Mutating a nanobody against ribosome-binding factor A

An arginine on a helix of ribosome-binding factor A from Lentisphaerota marked the site, meeting both a glutamate and a tyrosine of the starting nanobody. Every structure and binding outcome here was computed rather than measured.

Target sequence: MKNYSRLDRINELLRREIADLLERMDFHLDNCLVTVSEVVASPDLRHAKVYISILGGKQMSQKEKVLHFMETHRHHLQTKIAKDIIMKYTPVLEFVIDDSIEKGDRVLSIISEMEKEQK

Starting nanobody: EVQVVESGGGLVQPGGSLRLSCAASGFGSGSSVEVMGWYRQAPGNQHERVAIISRRGRTIYPDSVKGRFTISRDNAKNTGYLQMNSLKSEDTAVYYCATFIYHAGVGLRLYWGQGTQVTVSS

In silico complex, binder last:
């Protein structure tokens, strides 16, 4: 049985809350799904990094649009988090694009595995 | 550990229908399935994303399947479904379930099933 730290629990709640808020805020990118892949709050809960994945699209303009939207609405998100999650502090959010999840699905091909084995 | 198992593939005539299922298991209360999706690969082609669905039910489809395929999920069972209608020979491929599972203390991770064959032929 794994023991959850209090910080791990808070990160899970923040991630889910931020992901849910994004879906409700009428933010749309054609052919893309935006999700929160990870939240890393500081131990004192004053700051948190929010890692965002864009699933589907590959255009750089989509990344810029996502970051702009997140920064423009940072205060709104922080206010909603303060209402929905009982915490001593509401962390200041820093948004970071996480490319690693989407790039991972390029390696599924049998051909790619065979090429790696030939080396 | 985490297991992702597809089912529902088979041989079907053009114009027919199939329903694929994907069950995710092998993780505890500190984990949650955030996004489920279906990808397909025909011989000689790259993987194509054919449907993804968020935990709250938002869906994305490419034009090649829009209107014909419907993704859904049952969050209580950690199971996703792909209803494929009006099937065409071009839909012949191995279909893979992809699950994006969040693990507390680790982050979001992608898991693939082993694939299920869909063949559309007379």
């Amino acid at each position: 049985m794994k023991n959850y730290s209090r910080l791990d629990r808070i990160n899970e709640l923040l991630r889910r809350e931020i992901a849910d808020l994004l879906e409700r805020m009428d933010f749309h990118l054609d052919n893309c799904l935006v999700t929160v892949s990870e939240v890393v709050a500081s131990p004192d809960l004053r700051h948190a990094k929010v890692y965002i994945s864009i699933l589907g699209g590959k255009q750089m303009s989509q990344k810029e649009k996502v970051l702009h939207f997140m920064e423009t609405h940072r205060h709104h998100l922080q206010t909603k988090i303060a209402k929905d999650i009982i915490m001593k502090y509401t962390p200041v959010l820093e948004f970071v694009i996480d490319d690693s999840i989407e790039k991972g699905d390029r390696v599924l091909s049998i051909i790619s595995e065979m090429e790696k084995e030939q080396k | 550990e985490v297991q992702v198992v597809e089912s529902g593939g088979g041989l079907v005539q053009p114009g027919g229908s199939l329903r694929l299922s994907c069950a995710a298991s092998g993780f505890g209360s500190g984990s949650s399935v955030e996004v489920m999706g279906w990808y397909r690969q025909a011989p000689g082609n790259q993987h194509e994303r054919v449907a993804i669905i968020s935990r709250r039910g938002r869906t994305i489809y490419p034009d090649s399947v829009k209107g014909r395929f419907t993704i859904s999920r049952d969050n209580a069972k950690n199971t996703g479904y792909l209803q494929m209608n009006s099937l065409k020979s071009e839909d012949t491929a191995v279909y893979y379930c992809a699950t994006f599972i969040y693990h507390a203390g680790v982050g979001l991770r992608l898991y693939w099933g082993q694939g299920t064959q869909v063949t559309v032929s007379s």

With each chain numbered sequentially, not by an antibody scheme, that arginine was target Arg15, and its partners were binder Glu34 and Tyr102. The binder's CDR2 loop lay across target Asp20, Glu23 and Leu33, while CDR3 ran beside the strand carrying target Ser37. Each trial mutated the working design, meaning the best so far.

1. The binder received tyrosine in place of Phe100, which rested on target Leu55 and Ile101, and arginine in place of Gly107, which grazed target Ser37 and Glu38. The pair came out ahead in the prediction and was carried forward. In a shifted pose, Tyr100 kept the same partners, while Arg107 formed salt bridges with target Glu38 and Asp98 and a hydrogen bond with target Ser100. Charge pairing plausibly helped, though the mutations were not separated.

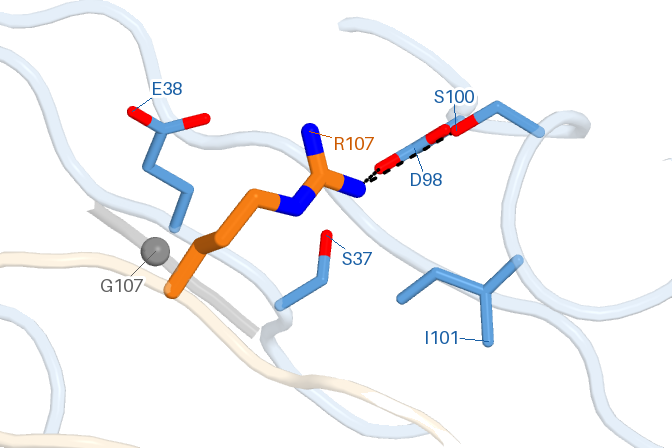
Arginine (orange) in place of binder Gly107 (gray), with target residues including Glu38, Asp98 and Ser100 in blue. Each close-up shows one of several predicted models, with close polar atoms joined by dashes; the text counts only contacts that most of the models share.

2. Isoleucine went in place of binder Tyr100, which touched target Leu55 and Ile101, and glutamate in place of Tyr102, which lay against target Arg15. The variant was predicted to bind much more weakly and was dropped. No reliable pose emerged. Losing two aromatic surfaces may have cost packing, but neither mutation could be singled out.

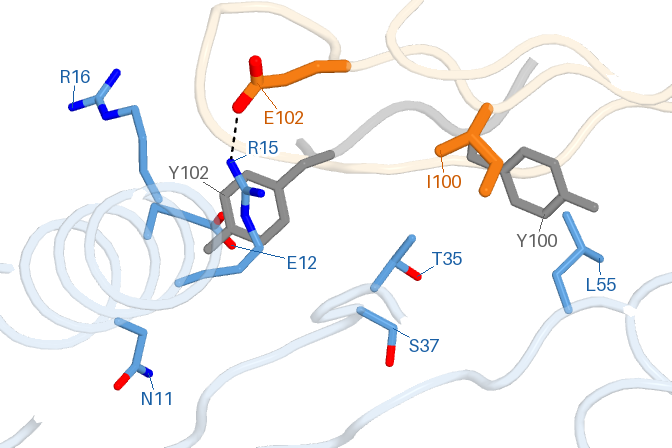
Isoleucine and glutamate in place of binder Tyr100 and Tyr102, with target Glu12, Arg15 and Leu55.

3. This trial put asparagine in place of binder Arg56, which contacted target Glu23 near target Arg24, and leucine in place of Tyr102, the partner of target Arg15. It fell far behind in the prediction and was discarded. The binder could not be placed with confidence, so no contacts explained the loss.

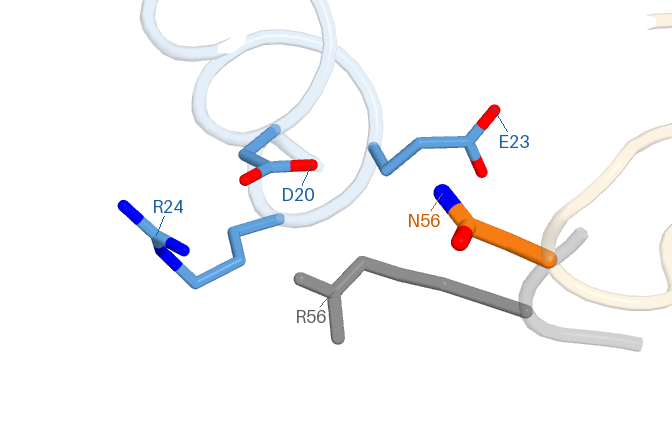
Asparagine in place of binder Arg56, with target Asp20, Glu23 and Arg24.

4. Phenylalanine in place of binder Tyr102, beside target Arg15, accompanied glycine in place of binder Leu108. That leucine touched target Ser37 and Ile101 and shared a backbone-to-backbone hydrogen bond with Ser37. Predicted binding was far weaker, and neither mutation was kept. The pose was uncertain; glycine may have loosened the loop, though the missing tyrosine hydroxyl could also have mattered.

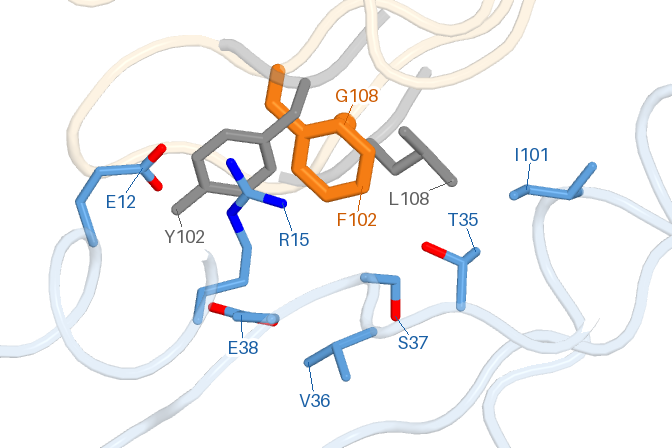
Phenylalanine and glycine in place of binder Tyr102 and Leu108, with target Arg15, Ser37 and Ile101.

5. Serine was tried in place of binder Leu108, the residue against target Ser37 and Ile101. It came out far behind in the prediction, so leucine stayed. Serine preserved the backbone pairing and added a hydrogen bond to the Ser37 backbone. However, binder Tyr100 left target Leu55 for Thr35 and Ser53, and binder Arg107 lost its bond to target Ser100. Leucine's nonpolar bulk probably helped seat the surrounding loop.

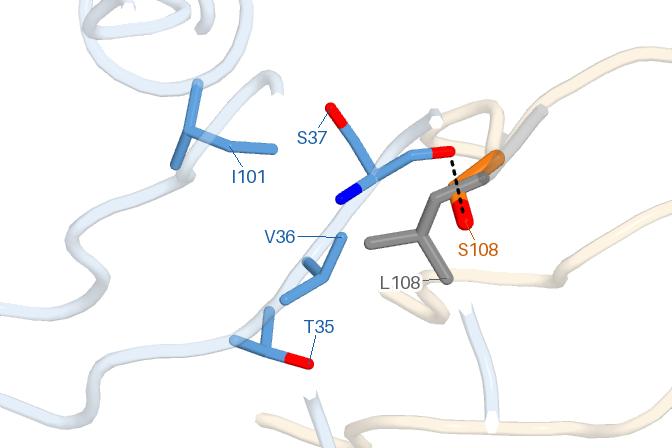
Serine in place of binder Leu108, with target Thr35, Ser37 and Ile101.

6. The sole mutation was aspartate in place of binder Tyr102, whose ring met target Arg15. The variant was predicted to bind far more weakly and was set aside. It had no dependable pose. An acid might seem suited to arginine, but this short side chain probably could not replace the ring's packing, and nearby target Glu12 may have repelled it.

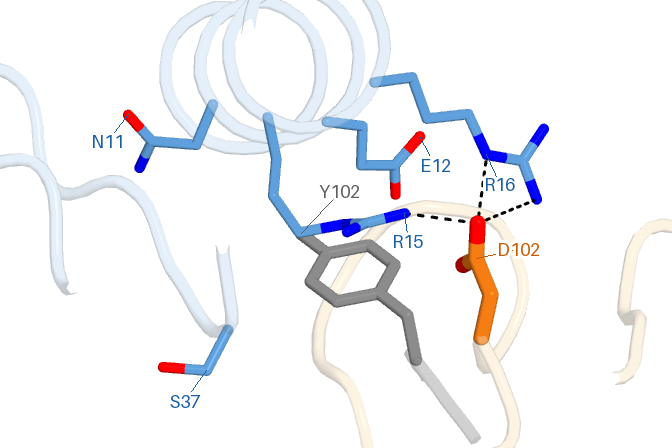
Aspartate in place of binder Tyr102, with target Glu12, Arg15 and Arg16.

7. Histidine went in place of binder Arg107, which bridged to target Glu38 and Asp98 and hydrogen-bonded to target Ser100. The prediction put it behind the working design, which kept arginine. His107 only brushed target Ser37 and Glu38. Being shorter and mostly neutral, it presumably lacked the reach and charge for this acidic patch.

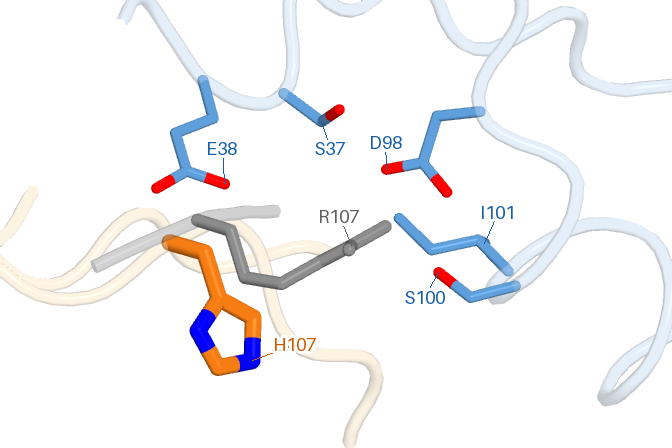
Histidine in place of binder Arg107, with target Glu38, Asp98 and Ser100.

8. The binder took isoleucine in place of Ser54, a hydrogen-bond partner of target Glu23, and asparagine in place of Leu108, against target Ser37 and Ile101. Much weaker binding was predicted, and both were dropped. No trustworthy pose resulted. Isoleucine lacks serine's hydroxyl and asparagine lacks leucine's nonpolar surface, so either could have contributed.

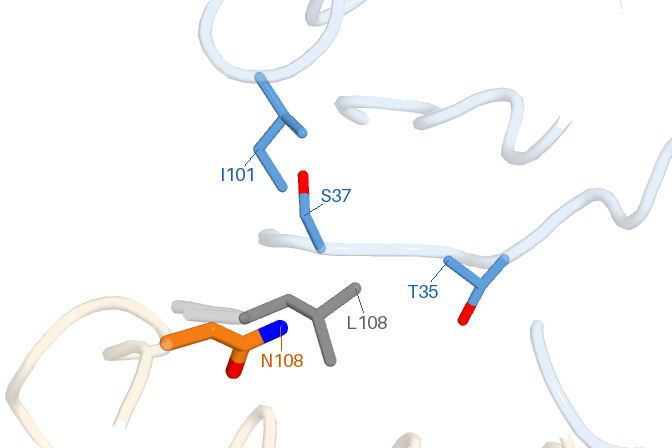
Asparagine in place of binder Leu108, with target Thr35, Ser37 and Ile101.

9. Isoleucine in place of binder Arg58, which hydrogen-bonded to target His28 and leaned on Leu33, was combined with glutamate in place of binder Tyr102, beside target Arg15. The combination finished far behind in the prediction and was not kept. Its placement was unresolved, but the loss resembled the earlier ones with an acid at position 102, leaving the role of Arg58 open.

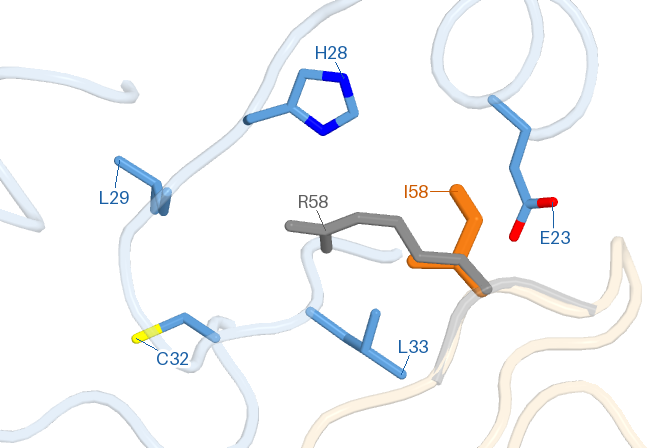
Isoleucine in place of binder Arg58, laid onto the earlier design's pose, with target Glu23, His28 and Leu33.

10. Lysine went in place of binder Arg56, next to target Glu23 and Arg24, and tyrosine in place of Leu110, which skimmed target Ile101, Asp105 and Arg106. This variant was predicted to bind more weakly and was discarded. The pose shifted, with Lys56 still on Glu23 and Tyr110 against target Ser100, Ile101 and Gly104. These added contacts did not explain the decline.

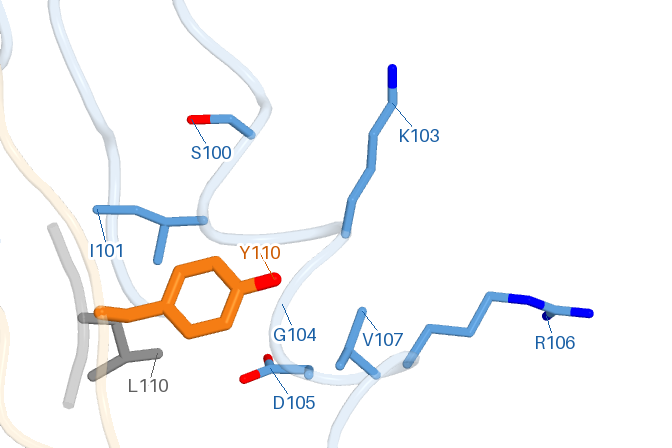
Tyrosine in place of binder Leu110, with target Ser100, Ile101 and Gly104.

11. Leucine was put in place of binder Arg56, which touched target Glu23 close to the positive Arg24, and threonine in place of binder Ile60, which covered target Asn31, Cys32 and Leu33. The result was predicted to bind more tightly and became the working design. Leu56 rested on target Asp20 and Glu23, its backbone hydrogen-bonding to Glu23, while Thr60 kept isoleucine's partners. Relief of charge repulsion may have helped, although neither mutation was tested alone.

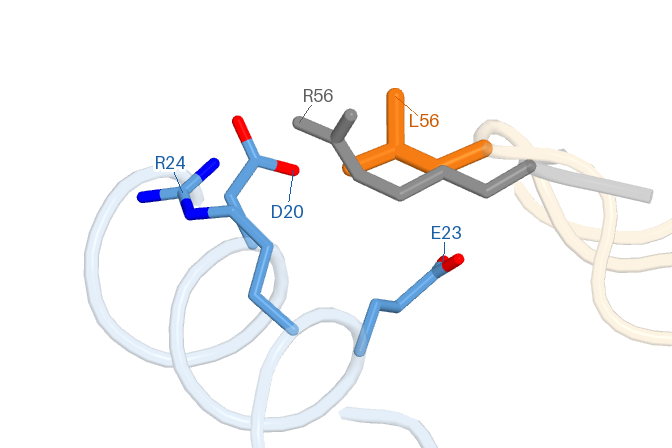
Leucine in place of binder Arg56, with target Asp20, Glu23 and Arg24.

12. Isoleucine was tried in place of binder Ala104, which touched target Glu12. It came out ahead in the prediction and was retained. Ile104 reached target Tyr4 and Asp8 as well as Glu12, and binder Tyr102 regained a contact with Glu12. The larger side chain probably buried surface along the helix that alanine had left exposed.

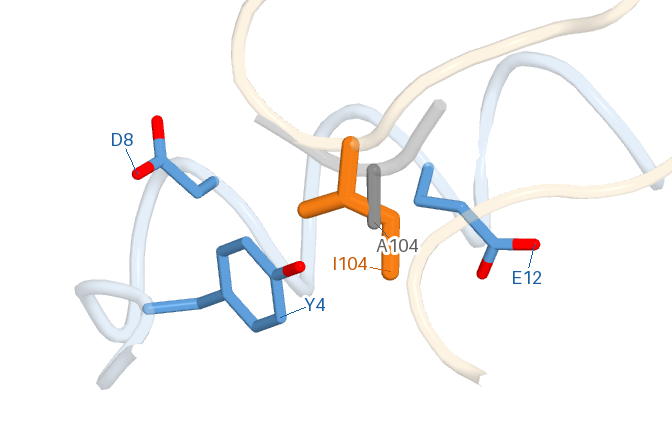
Isoleucine in place of binder Ala104, with target Tyr4, Asp8 and Glu12.

13. The binder received asparagine in place of Tyr100, on target Leu55 and Ile101, and arginine in place of Val106, which hardly reached target Glu38. Predicted binding weakened greatly, so the working design stood. Asn100 scarcely met either hydrophobic residue, binder Leu110 lost its contact with Ile101, and Arg106 still only grazed Glu38. Losing the ring seemed the likelier cause, though it was not isolated.

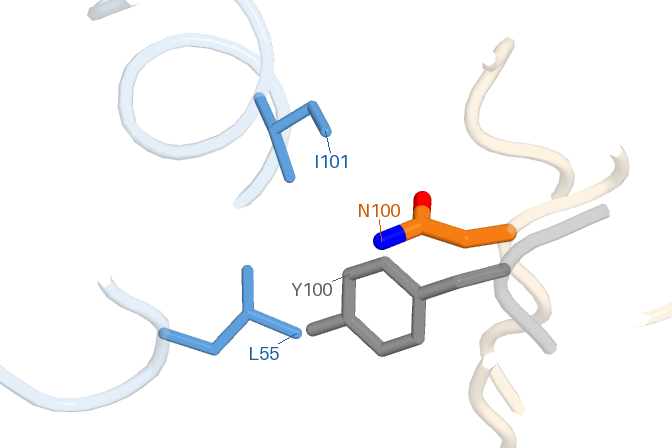
Asparagine in place of binder Tyr100, with target Leu55 and Ile101.

14. Arginine went in place of both binder Ile53, which brushed target Leu33, and binder Ser54, which touched Leu33 and hydrogen-bonded to target Glu23. The variant came out about level in the prediction and was not adopted. In a shifted pose, Arg53 had no stable target partner, while Arg54 lay on Glu23 and bonded to the backbone of target Val34. Binder Val35 and Ile52 both left target Leu55, so gains and losses may have cancelled.

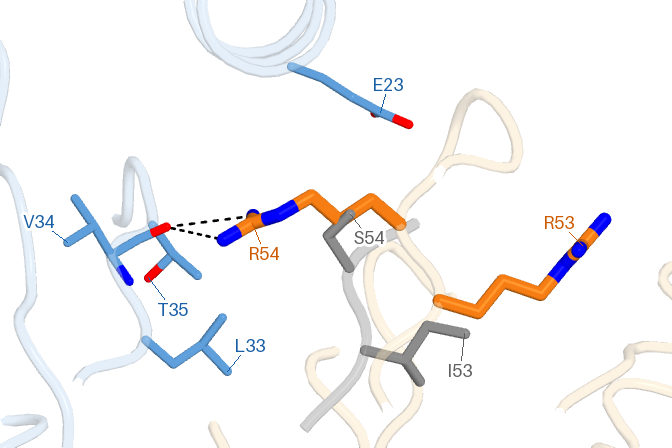
Arginines in place of binder Ile53 and Ser54, with target Glu23, Leu33 and Val34.

15. Proline was tried in place of binder Leu108, whose backbone paired with target Ser37. It was predicted to bind much more weakly and was dropped. Pro108 still touched Ser37, but the hydrogen bond vanished, consistent with proline having no amide hydrogen. Binder Tyr100 came off target Leu55, and binder Arg107 no longer packed against target Glu38, again suggesting an unseated loop.

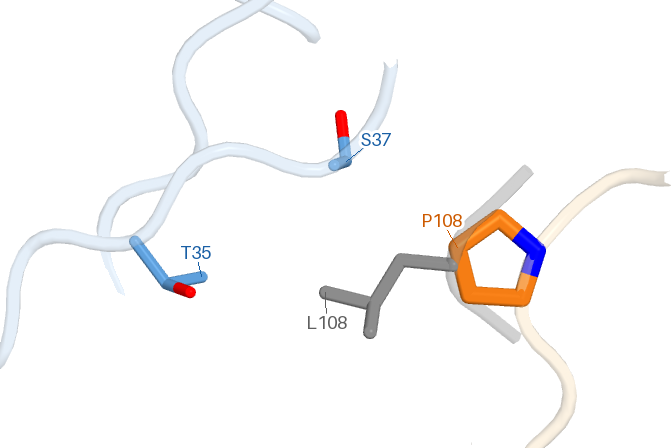
Proline in place of binder Leu108, with target Thr35 and Ser37.

The best design came from trial 12 and carried Leu56, Thr60, Tyr100, Ile104 and Arg107. It was predicted to bind far more tightly than the start, with a confidently modelled interface.

Final sequence: EVQVVESGGGLVQPGGSLRLSCAASGFGSGSSVEVMGWYRQAPGNQHERVAIISRLGRTTYPDSVKGRFTISRDNAKNTGYLQMNSLKSEDTAVYYCATYIYHIGVRLRLYWGQGTQVTVSS

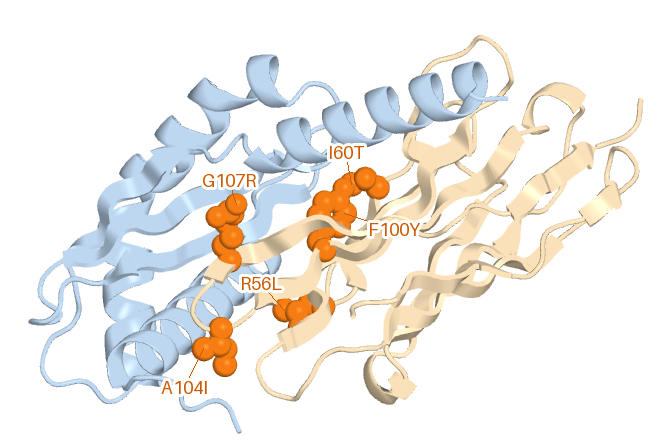
The whole final complex, with the target pale blue, the binder pale orange and the side chains that differ from the start as orange spheres.

In CDR3, the predictions favored an aromatic ring at binder position 100 over target Leu55 and Ile101, tyrosine at 102 against target Arg15, and a larger hydrophobic residue at 104 toward target Tyr4. They preferred leucine at 108, its backbone paired with target Ser37, and a long positive side chain at 107 beside target Glu38, although its salt bridges were absent from the final model.

Elsewhere, the favored design kept binder Glu34 paired with target Arg15 and Arg16, and binder Val35 and Ile52 over target Leu33 and Leu55; none of these was varied. Binder Ser54 and Arg58 hydrogen-bonded to target Glu23, and uncharged Leu56 and Thr60 were preferred as a pair. The predictions disfavored acids at 102, histidine at 107, serine or proline at 108, and combinations that removed the ring at 100.